Client: The target is an acetyltransferase from Coriobacteriia: MAFCVEDIELGDDTSLLAELVACWRASVEATHTFLTPDDIERIAGYVPGAIASVAHLTVCRDESDQVAGFIGVDGAMIEMLFIHPSLRGCGLGPLLLDHAISEHGVTLVDVNEQNEQAVGFYEHCGFEVFDRSATDAMGDPFPILHMHLPRQHEIATD

The starting nanobody, numbered sequentially, is: QLQLVESGGGLVQAGGSLRLSCTASGSFVRIGWFRQGPGKEREFVAYIRLFQLSAYYADSVKGRFTISRDNAKNTLYLQMNSLKSEDTAVYYCAARPPGSKEFDVWGKGTRVTVSS

Here is the predicted structure of the unmutated complex.
Amino acid sequence: MAFCVEDIELGDDTSLLAELVACWRASVEATHTFLTPDDIERIAGYVPGAIASVAHLTVCRDESDQVAGFIGVDGAMIEMLFIHPSLRGCGLGPLLLDHAISEHGVTLVDVNEQNEQAVGFYEHCGFEVFDRSATDAMGDPFPILHMHLPRQHEIATD
Amino acid sequence: QLQLVESGGGLVQAGGSLRLSCTASGSFVRIGWFRQGPGKEREFVAYIRLFQLSAYYADSVKGRFTISRDNAKNTLYLQMNSLKSEDTAVYYCAARPPGSKEFDVWGKGTRVTVSS
């Protein structure tokens, strides 16, 4: 059960982009039950551009060379992290997140409050909620939790 | 190509409110507001991450300003409440087009003057 984790430069690789979009769609259809099909299609219009815009893109492939998951990072922020639903529970989420933390200095993520699995995942990995927006950026009633990875040296200051 | 047009600037008394608009003609993955006060460097105000539908704010405006978007009109809003004299600036709409890693597209700006 070897997984290949690799930082990539997407460039003009439309085949890889299509694989990443397919992984995203499979993931959100399985995990984002609070979104309607119309919501998913609206977001899908932004997905290729969002993937192409991240500063650091890391892809994980399974033994069959299929995309198992990916993480996109911009600055200290996780822009996206998606695991193909057929490969959930295999430790790929922590693998990609640990890579982003160690190699790219990630400390921040935003998560829909209604996505309890994602909230639990980031909390398990040491992230803490530090702020909350009652609505999303459209003004719709989809609260956003703002989470950060606390620094070790900040715990005990007088 | 993506173009941004701001509107809604003007003169307002301290403590008052003003709403800025930015109409976009094209696609983007991030859009937001920056400002430049007299004799100051351009600074970040707020932006929306369209993929995550989340918003970020500079500490100096958090709690007073709200950024939002109307997809049907492809228009970004900045609601500015409890305005202070230090909010006086030219406000610029800026966007990151699809595939870009920077805020590459800028509007011409709209002036906000907060009088005491």
């Amino acid at each position: 059960m070897a997984f290949c984790v690799e930082d990539i430069e997407l460039g003009d690789d439309t085949s890889l982009l299509a694989e990443l979009v397919a992984c995203w769609r499979a993931s959100v259809e399985a995990t984002h039950t609070f979104l309607t099909p119309d919501d998913i299609e609206r977001i899908a219009g932004y997905v290729p551009g969002a993937i192409a815009s991240v500063a650091h893109l890391t892809v994980c492939r399974d033994e069959s060379d299929q995309v198992a998951g990916f993480i996109g990072v911009d600055g200290a922020m996780i822009e996206m992290l998606f695991i193909h639903p057929s490969l959930r529970g295999c430790g790929l989420g922590p693998l990609l997140l640990d890579h982003a933390i160690s190699e790219h200095g990630v400390t921040l993520v935003d998560v829909n409050e209604q996505n309890e699995q994602a909230v639990g995942f980031y909390e398990h990995c040491g992230f803490e909620v530090f702020d909350r927006s009652a609505t999303d950026a459209m003004g719709d009633p989809f609260p956003i939790l703002h989470m950060h990875l606390p620094r070790q040296h900040e715990i005990a200051t007088d | 190509q993506l173009q941004l047009v701001e509107s809604g600037g003007g003169l307002v008394q301290a403590g008052g409110s003003l709403r800025l608009s930015c109409t976009a003609s094209g696609s983007f993955v991030r859009i937001g507001w920056f400002r430049q006060g007299p004799g100051k460097e351009r600074e970040f105000v707020a932006y929306i991450r369209l993929f995550q539908l989340s918003a970020y704010y500079a500490d100096s405006v958090k709690g007073r300003f709200t950024i939002s978007r109307d997809n049907a009109k492809n228009t970004l809003y900045l609601q500015m409440n409890s305005l202070k004299s230090e909010d006086t600036a030219v406000y610029y709409c800026a966007a990151r087009p699809p595939g870009s890693k920077e805020f590459d597209v800028w509007g011409k700006g709209t002036r906000v003057t907060v009088s005491s």

Consultant: All structures and binding changes here are computational predictions, not measurements.

Client: How does L50M, in the binder's CDR2 loop, fare?

Consultant: It outperforms the starting design in silico and becomes the incumbent, the design that further mutations build on. Like leucine, methionine rests against Y46 on a target helix. Its flexible chain may fit that ring better, but the contacts show no clear reason, and binder R69 even loses its hydrogen bond to the same tyrosine.

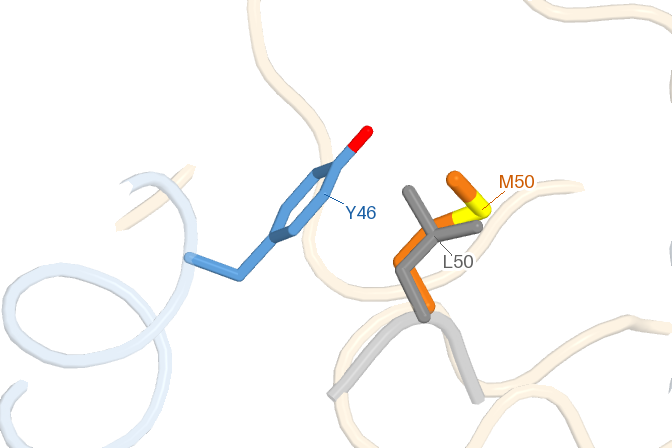
L50M beside target Y46, with the old side chain gray, the new one orange and target residues blue. Each close-up shows one of several predicted models, with close polar atoms joined by dashes; the discussion ignores those that don't recur across predictions.

Client: What about M50W at the same position?

Consultant: That variant scores far below the incumbent, so methionine stays. No reliable binding pose emerges. Tryptophan's bulk may be hard to accommodate near target Y46 in this particular design, but that is a guess.

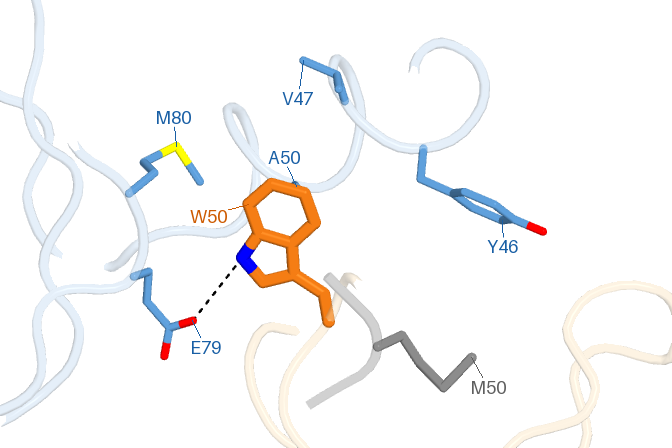
M50W with target Y46, V47, A50, E79 and M80.

Client: And L53K, further along CDR2?

Consultant: It scores about level and is not kept. Lysine preserves leucine's packing against target D136 and M138 and the backbone hydrogen bond to target A137, which needs no particular side chain. It also brings a positive charge near target R42, and binder N71 loses touch with target M138, at no evident net cost.

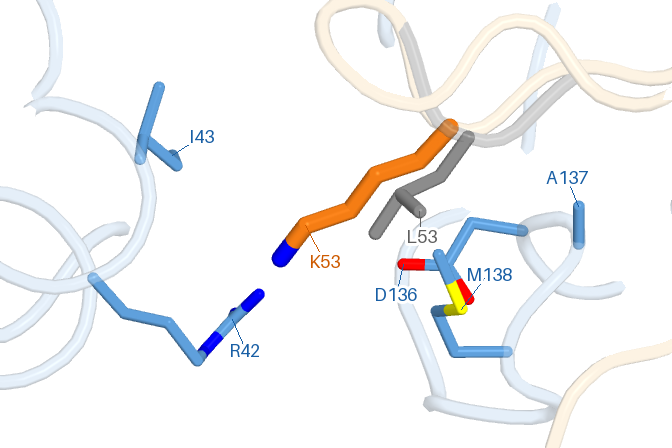
L53K with target R42, I43, D136, A137 and M138.

Client: What does S100E do in CDR3?

Consultant: The prediction hardly moves, and the incumbent stands. Serine only grazes target S53, while glutamate hydrogen-bonds to it through the backbone, leaving the new charge without a partner. Binder K101 meanwhile stops packing against that serine.

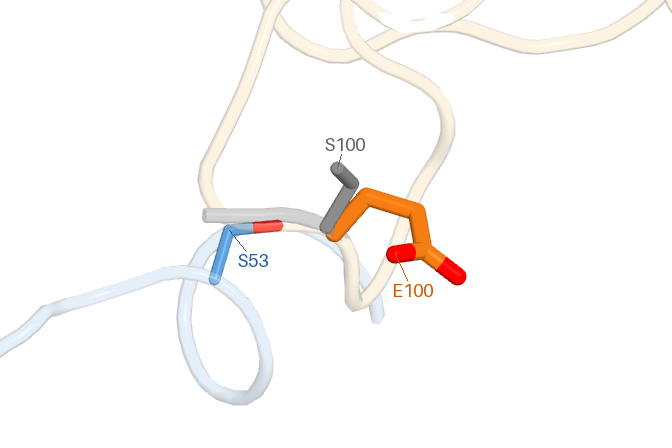
S100E beside target S53.

Client: How about V29T in CDR1?

Consultant: It roughly ties with the incumbent, so valine remains. Both side chains lie against target G49, and their similar branched shapes probably make them interchangeable there.

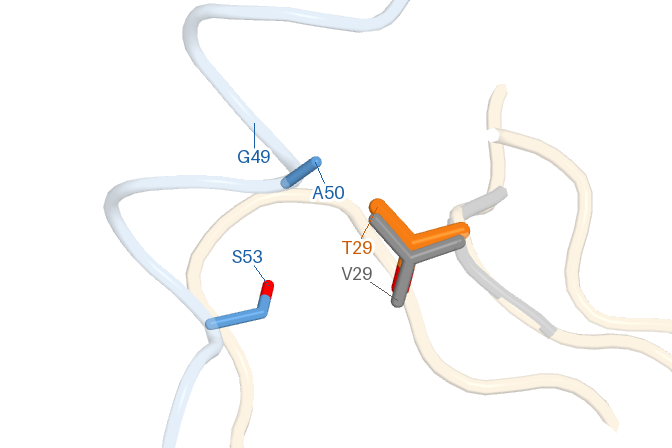
V29T with target G49, A50 and S53.

Client: And G99Q in CDR3?

Consultant: This variant scores on a par with the incumbent and is set aside. Glycine's backbone hydrogen bond to target S53 gives way to glutamine packing against target A52, apparently an even trade.

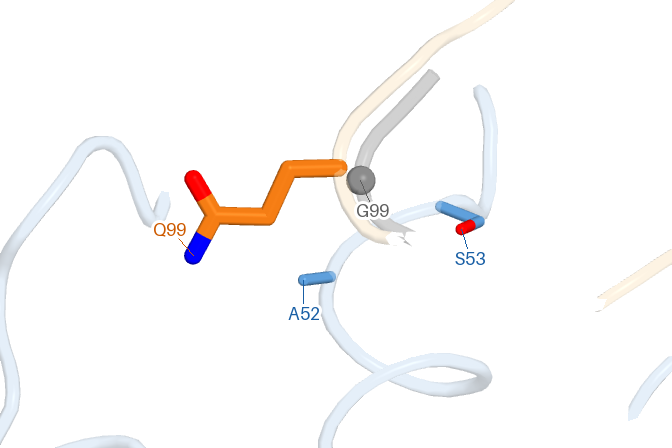
G99Q with target A52 and S53.

Client: What happens with R49S in CDR2?

Consultant: It underperforms in silico, so arginine stays. Arginine lies against target M77 and forms salt bridges with E79 and D110 on the target's strands. Serine manages only a hydrogen bond to target E79. Other contacts shift too, but the likeliest cause is the loss of a long, positive side chain that reaches both acids.

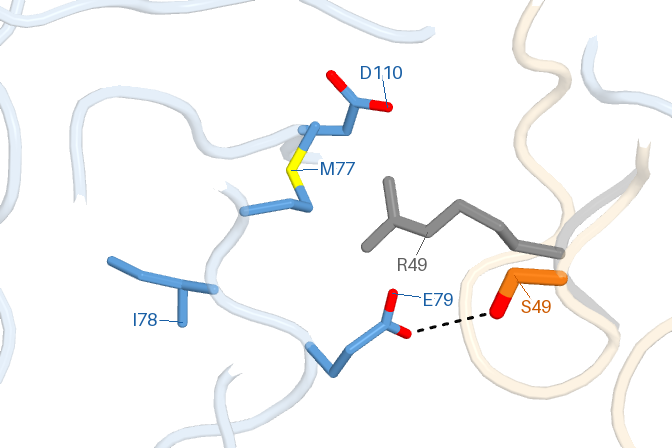
R49S with target M77, I78, E79 and D110.

Client: What about F51G/R96L, spanning CDR2 and CDR3?

Consultant: The pair scores far below the incumbent and is dropped. Binder F51 fills a hydrophobic pocket formed by target I43, V47, A50, M80 and F82, which glycine leaves essentially empty. Binder R96 loses its salt bridge to target D74, and the leucine merely brushes target S53. Either loss could hurt, and this variant cannot separate them.

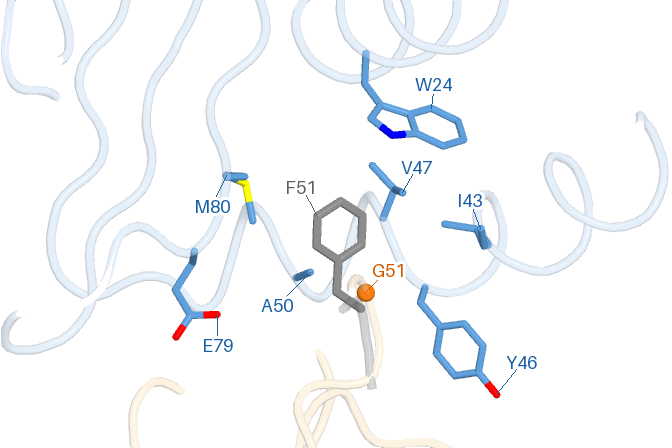
F51G with target W24, I43, V47, A50 and M80.

Client: And F28V in CDR1?

Consultant: There is no appreciable change in silico, and it is not adopted. Both residues make only glancing contact with target Y46, so there seems little to gain or lose.

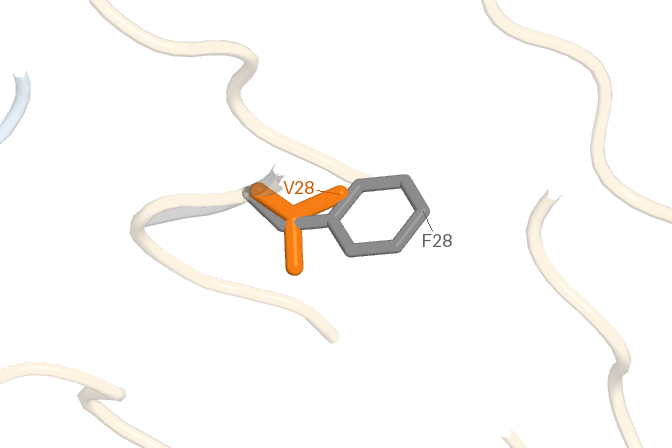
F28V, with no target residue near enough to draw.

Client: How does K101S do in CDR3?

Consultant: It scores below the incumbent, which keeps its lysine. That residue hydrogen-bonds to the backbone of target A52 and V54 and lies along target S53 and V54. Serine holds no lasting contact, presumably because it is too short.

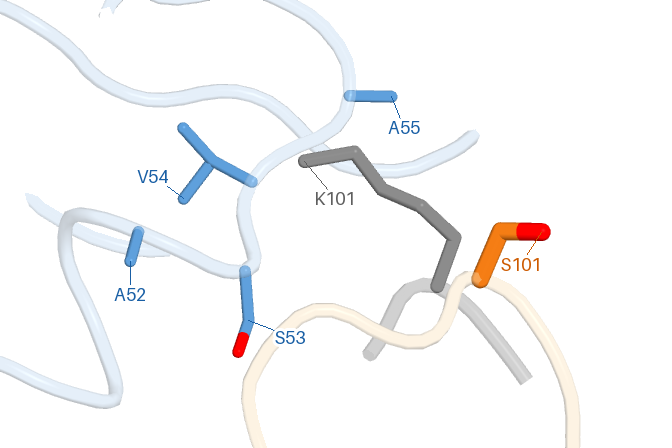
K101S with target A52, S53, V54 and A55.

Client: What about two tyrosines in CDR2, F51Y/L53Y?

Consultant: Together they score about even, and neither is carried forward. Binder Y51 stays in the pocket and hydrogen-bonds to target W24. Binder Y53 keeps leucine's contacts, adding a hydrogen bond to target R42 and packing against target R42 and Y46. However, binder Q52 exchanges its hydrogen bonds to target E79 for contacts with target D110. The new bonds may simply offset the cost of taking polar groups out of water.

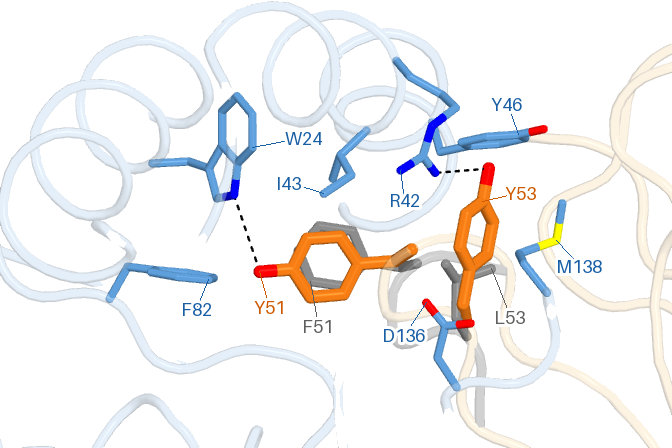
F51Y/L53Y with target W24, R42, I43, Y46, F82, D136 and M138.

Client: And Q52L/A55M, in the same loop?

Consultant: This variant outperforms the incumbent in silico, so both mutations join L50M. Leucine gives up glutamine's hydrogen bonds to target E79 and settles against target D110. Where alanine scarcely reaches target H146, methionine lies on the target loop at D136 and A137. Binder R49 also gains a hydrogen bond to the backbone of target E79, and binder S54 meets target I144. Fuller packing may explain the gain, though neither mutation can be credited alone.

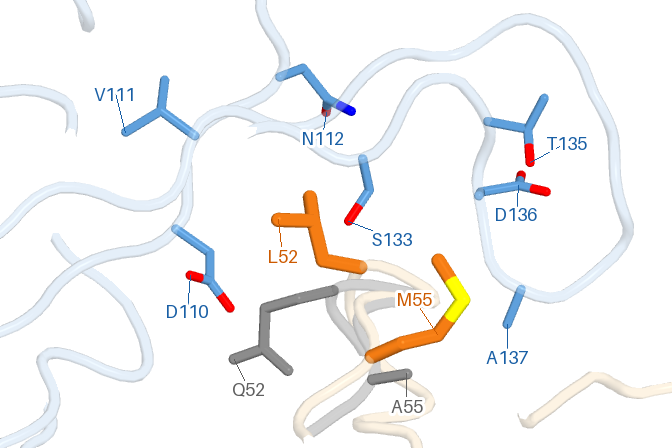
Q52L/A55M with target D110, V111, N112, D136 and A137.

Client: What comes of F51R/G99D?

Consultant: It underperforms by a wide margin in silico and is discarded. Arginine abandons phenylalanine's contacts with target I43, V47 and F82 for a hydrogen bond to the backbone of target E79. Aspartate loses glycine's backbone bond to target S53 and finds no stable replacement. A charge probably suits the hydrophobic pocket poorly, but G99D may share the blame.

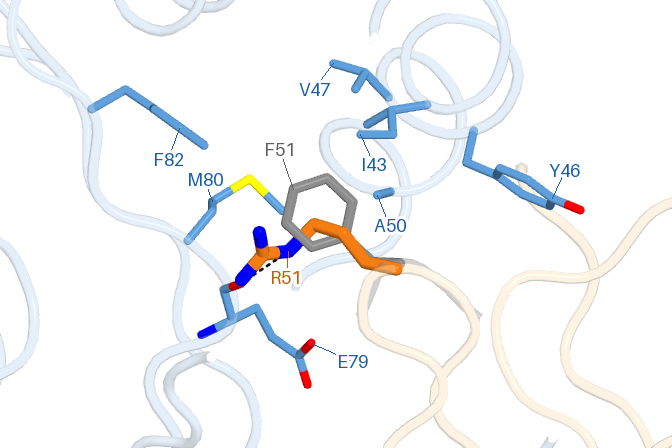
F51R with target I43, V47, E79, M80 and F82.

Client: And M50W/P98L, in CDR2 and CDR3?

Consultant: It scores about the same as the incumbent, which stays. Tryptophan extends methionine's contact with target Y46 to target V47 and A50. Leucine leans on target Y46 and G49, whereas proline only skims the surface. Neighbors rearrange, with binder S27 reaching target Y46 and binder F51 losing target I43. So tryptophan can fit here despite its earlier result, perhaps because of P98L, the intervening Q52L/A55M, or both.

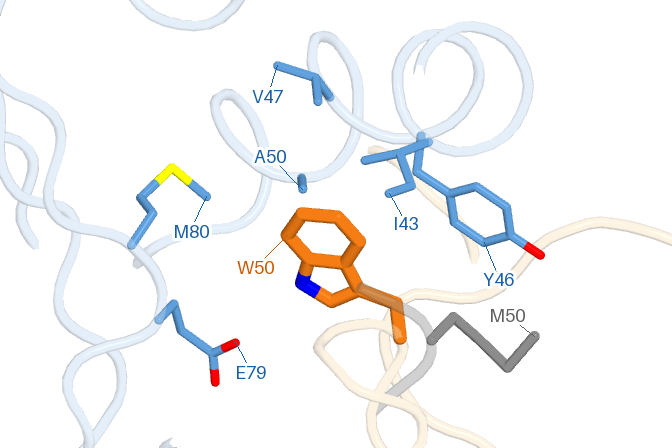
M50W with target I43, Y46, V47 and A50.

Client: How does L52D fare in CDR2?

Consultant: It scores below the incumbent, so leucine is retained. Its packing against target D110 disappears, as do binder R49's salt bridge and binder S54's contacts with that residue. Repulsion between the two aspartates is a plausible cause.

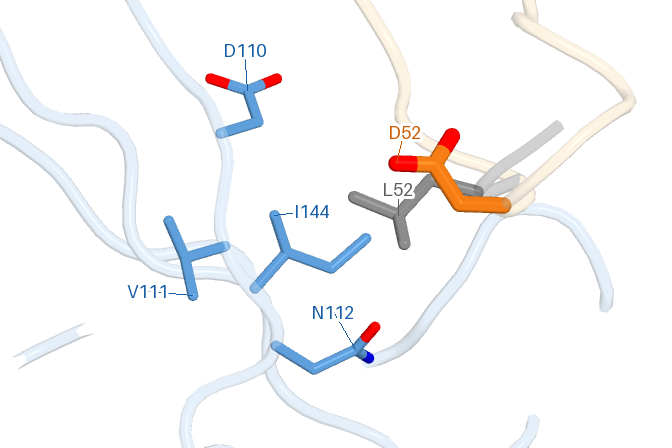
L52D with target D110, V111, N112 and I144.

Client: And next door, L53M?

Consultant: The result is a near tie in silico, leaving the incumbent in place. Methionine keeps the packing against target D136 and M138 and the backbone bond to target A137. It adds packing on that alanine, while binder S54 stops packing against target D110.

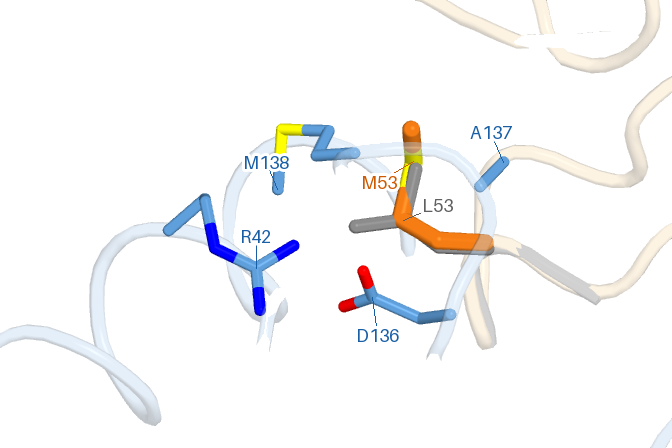
L53M with target R42, D136, A137 and M138.

Client: What does F51L do?

Consultant: It scores above the incumbent and replaces it. Phenylalanine touches target I43, V47 and F82, whereas leucine sits against target V47 and M80. Binder R49 regains contact with target M77, while binder S54 lets go of target D110. A smaller hydrophobic residue may let the loop settle more comfortably, though the contacts alone do not establish why.

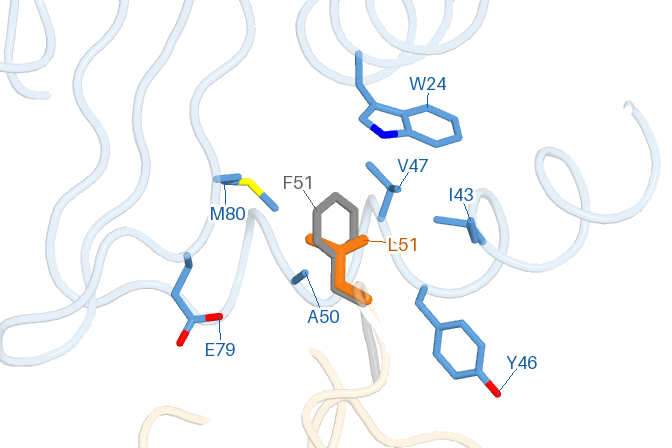
F51L with target W24, I43, V47 and M80.

Client: Which design comes out best overall?

Consultant: The one carrying L50M/F51L/Q52L/A55M, which scores far above the start and has a confidently predicted interface: QLQLVESGGGLVQAGGSLRLSCTASGSFVRIGWFRQGPGKEREFVAYIRMLLLSMYYADSVKGRFTISRDNAKNTLYLQMNSLKSEDTAVYYCAARPPGSKEFDVWGKGTRVTVSS

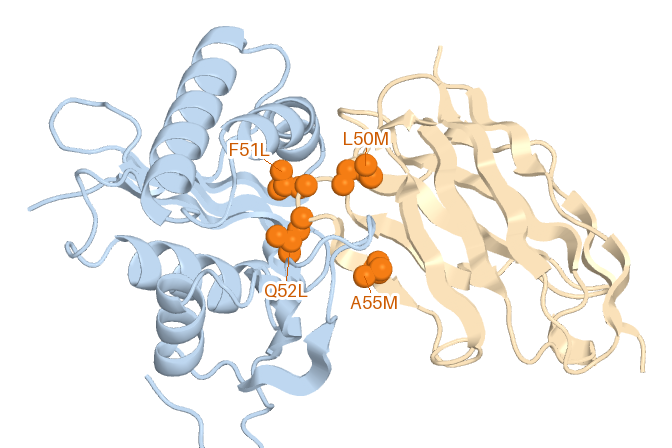
The final complex, with the target pale blue, the binder pale orange and side chains that differ from the start as orange spheres.

Client: So what does this target want from a binder?

Consultant: The predictions favor a hydrophobic CDR2 flanked by positive charges. Binder position 51 needs to occupy the pocket around target V47 and M80, with leucine preferred to phenylalanine. Methionine suits position 50 against target Y46, and binder L52 and M55 are favored as a pair, facing target D110 and the D136–A137 loop.

They also favor long, basic side chains at binder R49, bridging target E79 and D110, and at binder K101, reaching the target backbone at V54. Binder R30 and R96 form salt bridges with target D74, although neither is tested alone. Binder position 53 tolerates several side chains while keeping its backbone bond, and the single mutations at 28, 29, 99 and 100 change little.

For predicted binding, avoid serine at binder positions 49 and 101 and an acid at 52. Glycine or arginine at 51 looks risky, though that evidence comes from paired mutations, and tryptophan at 50 is neutral at best.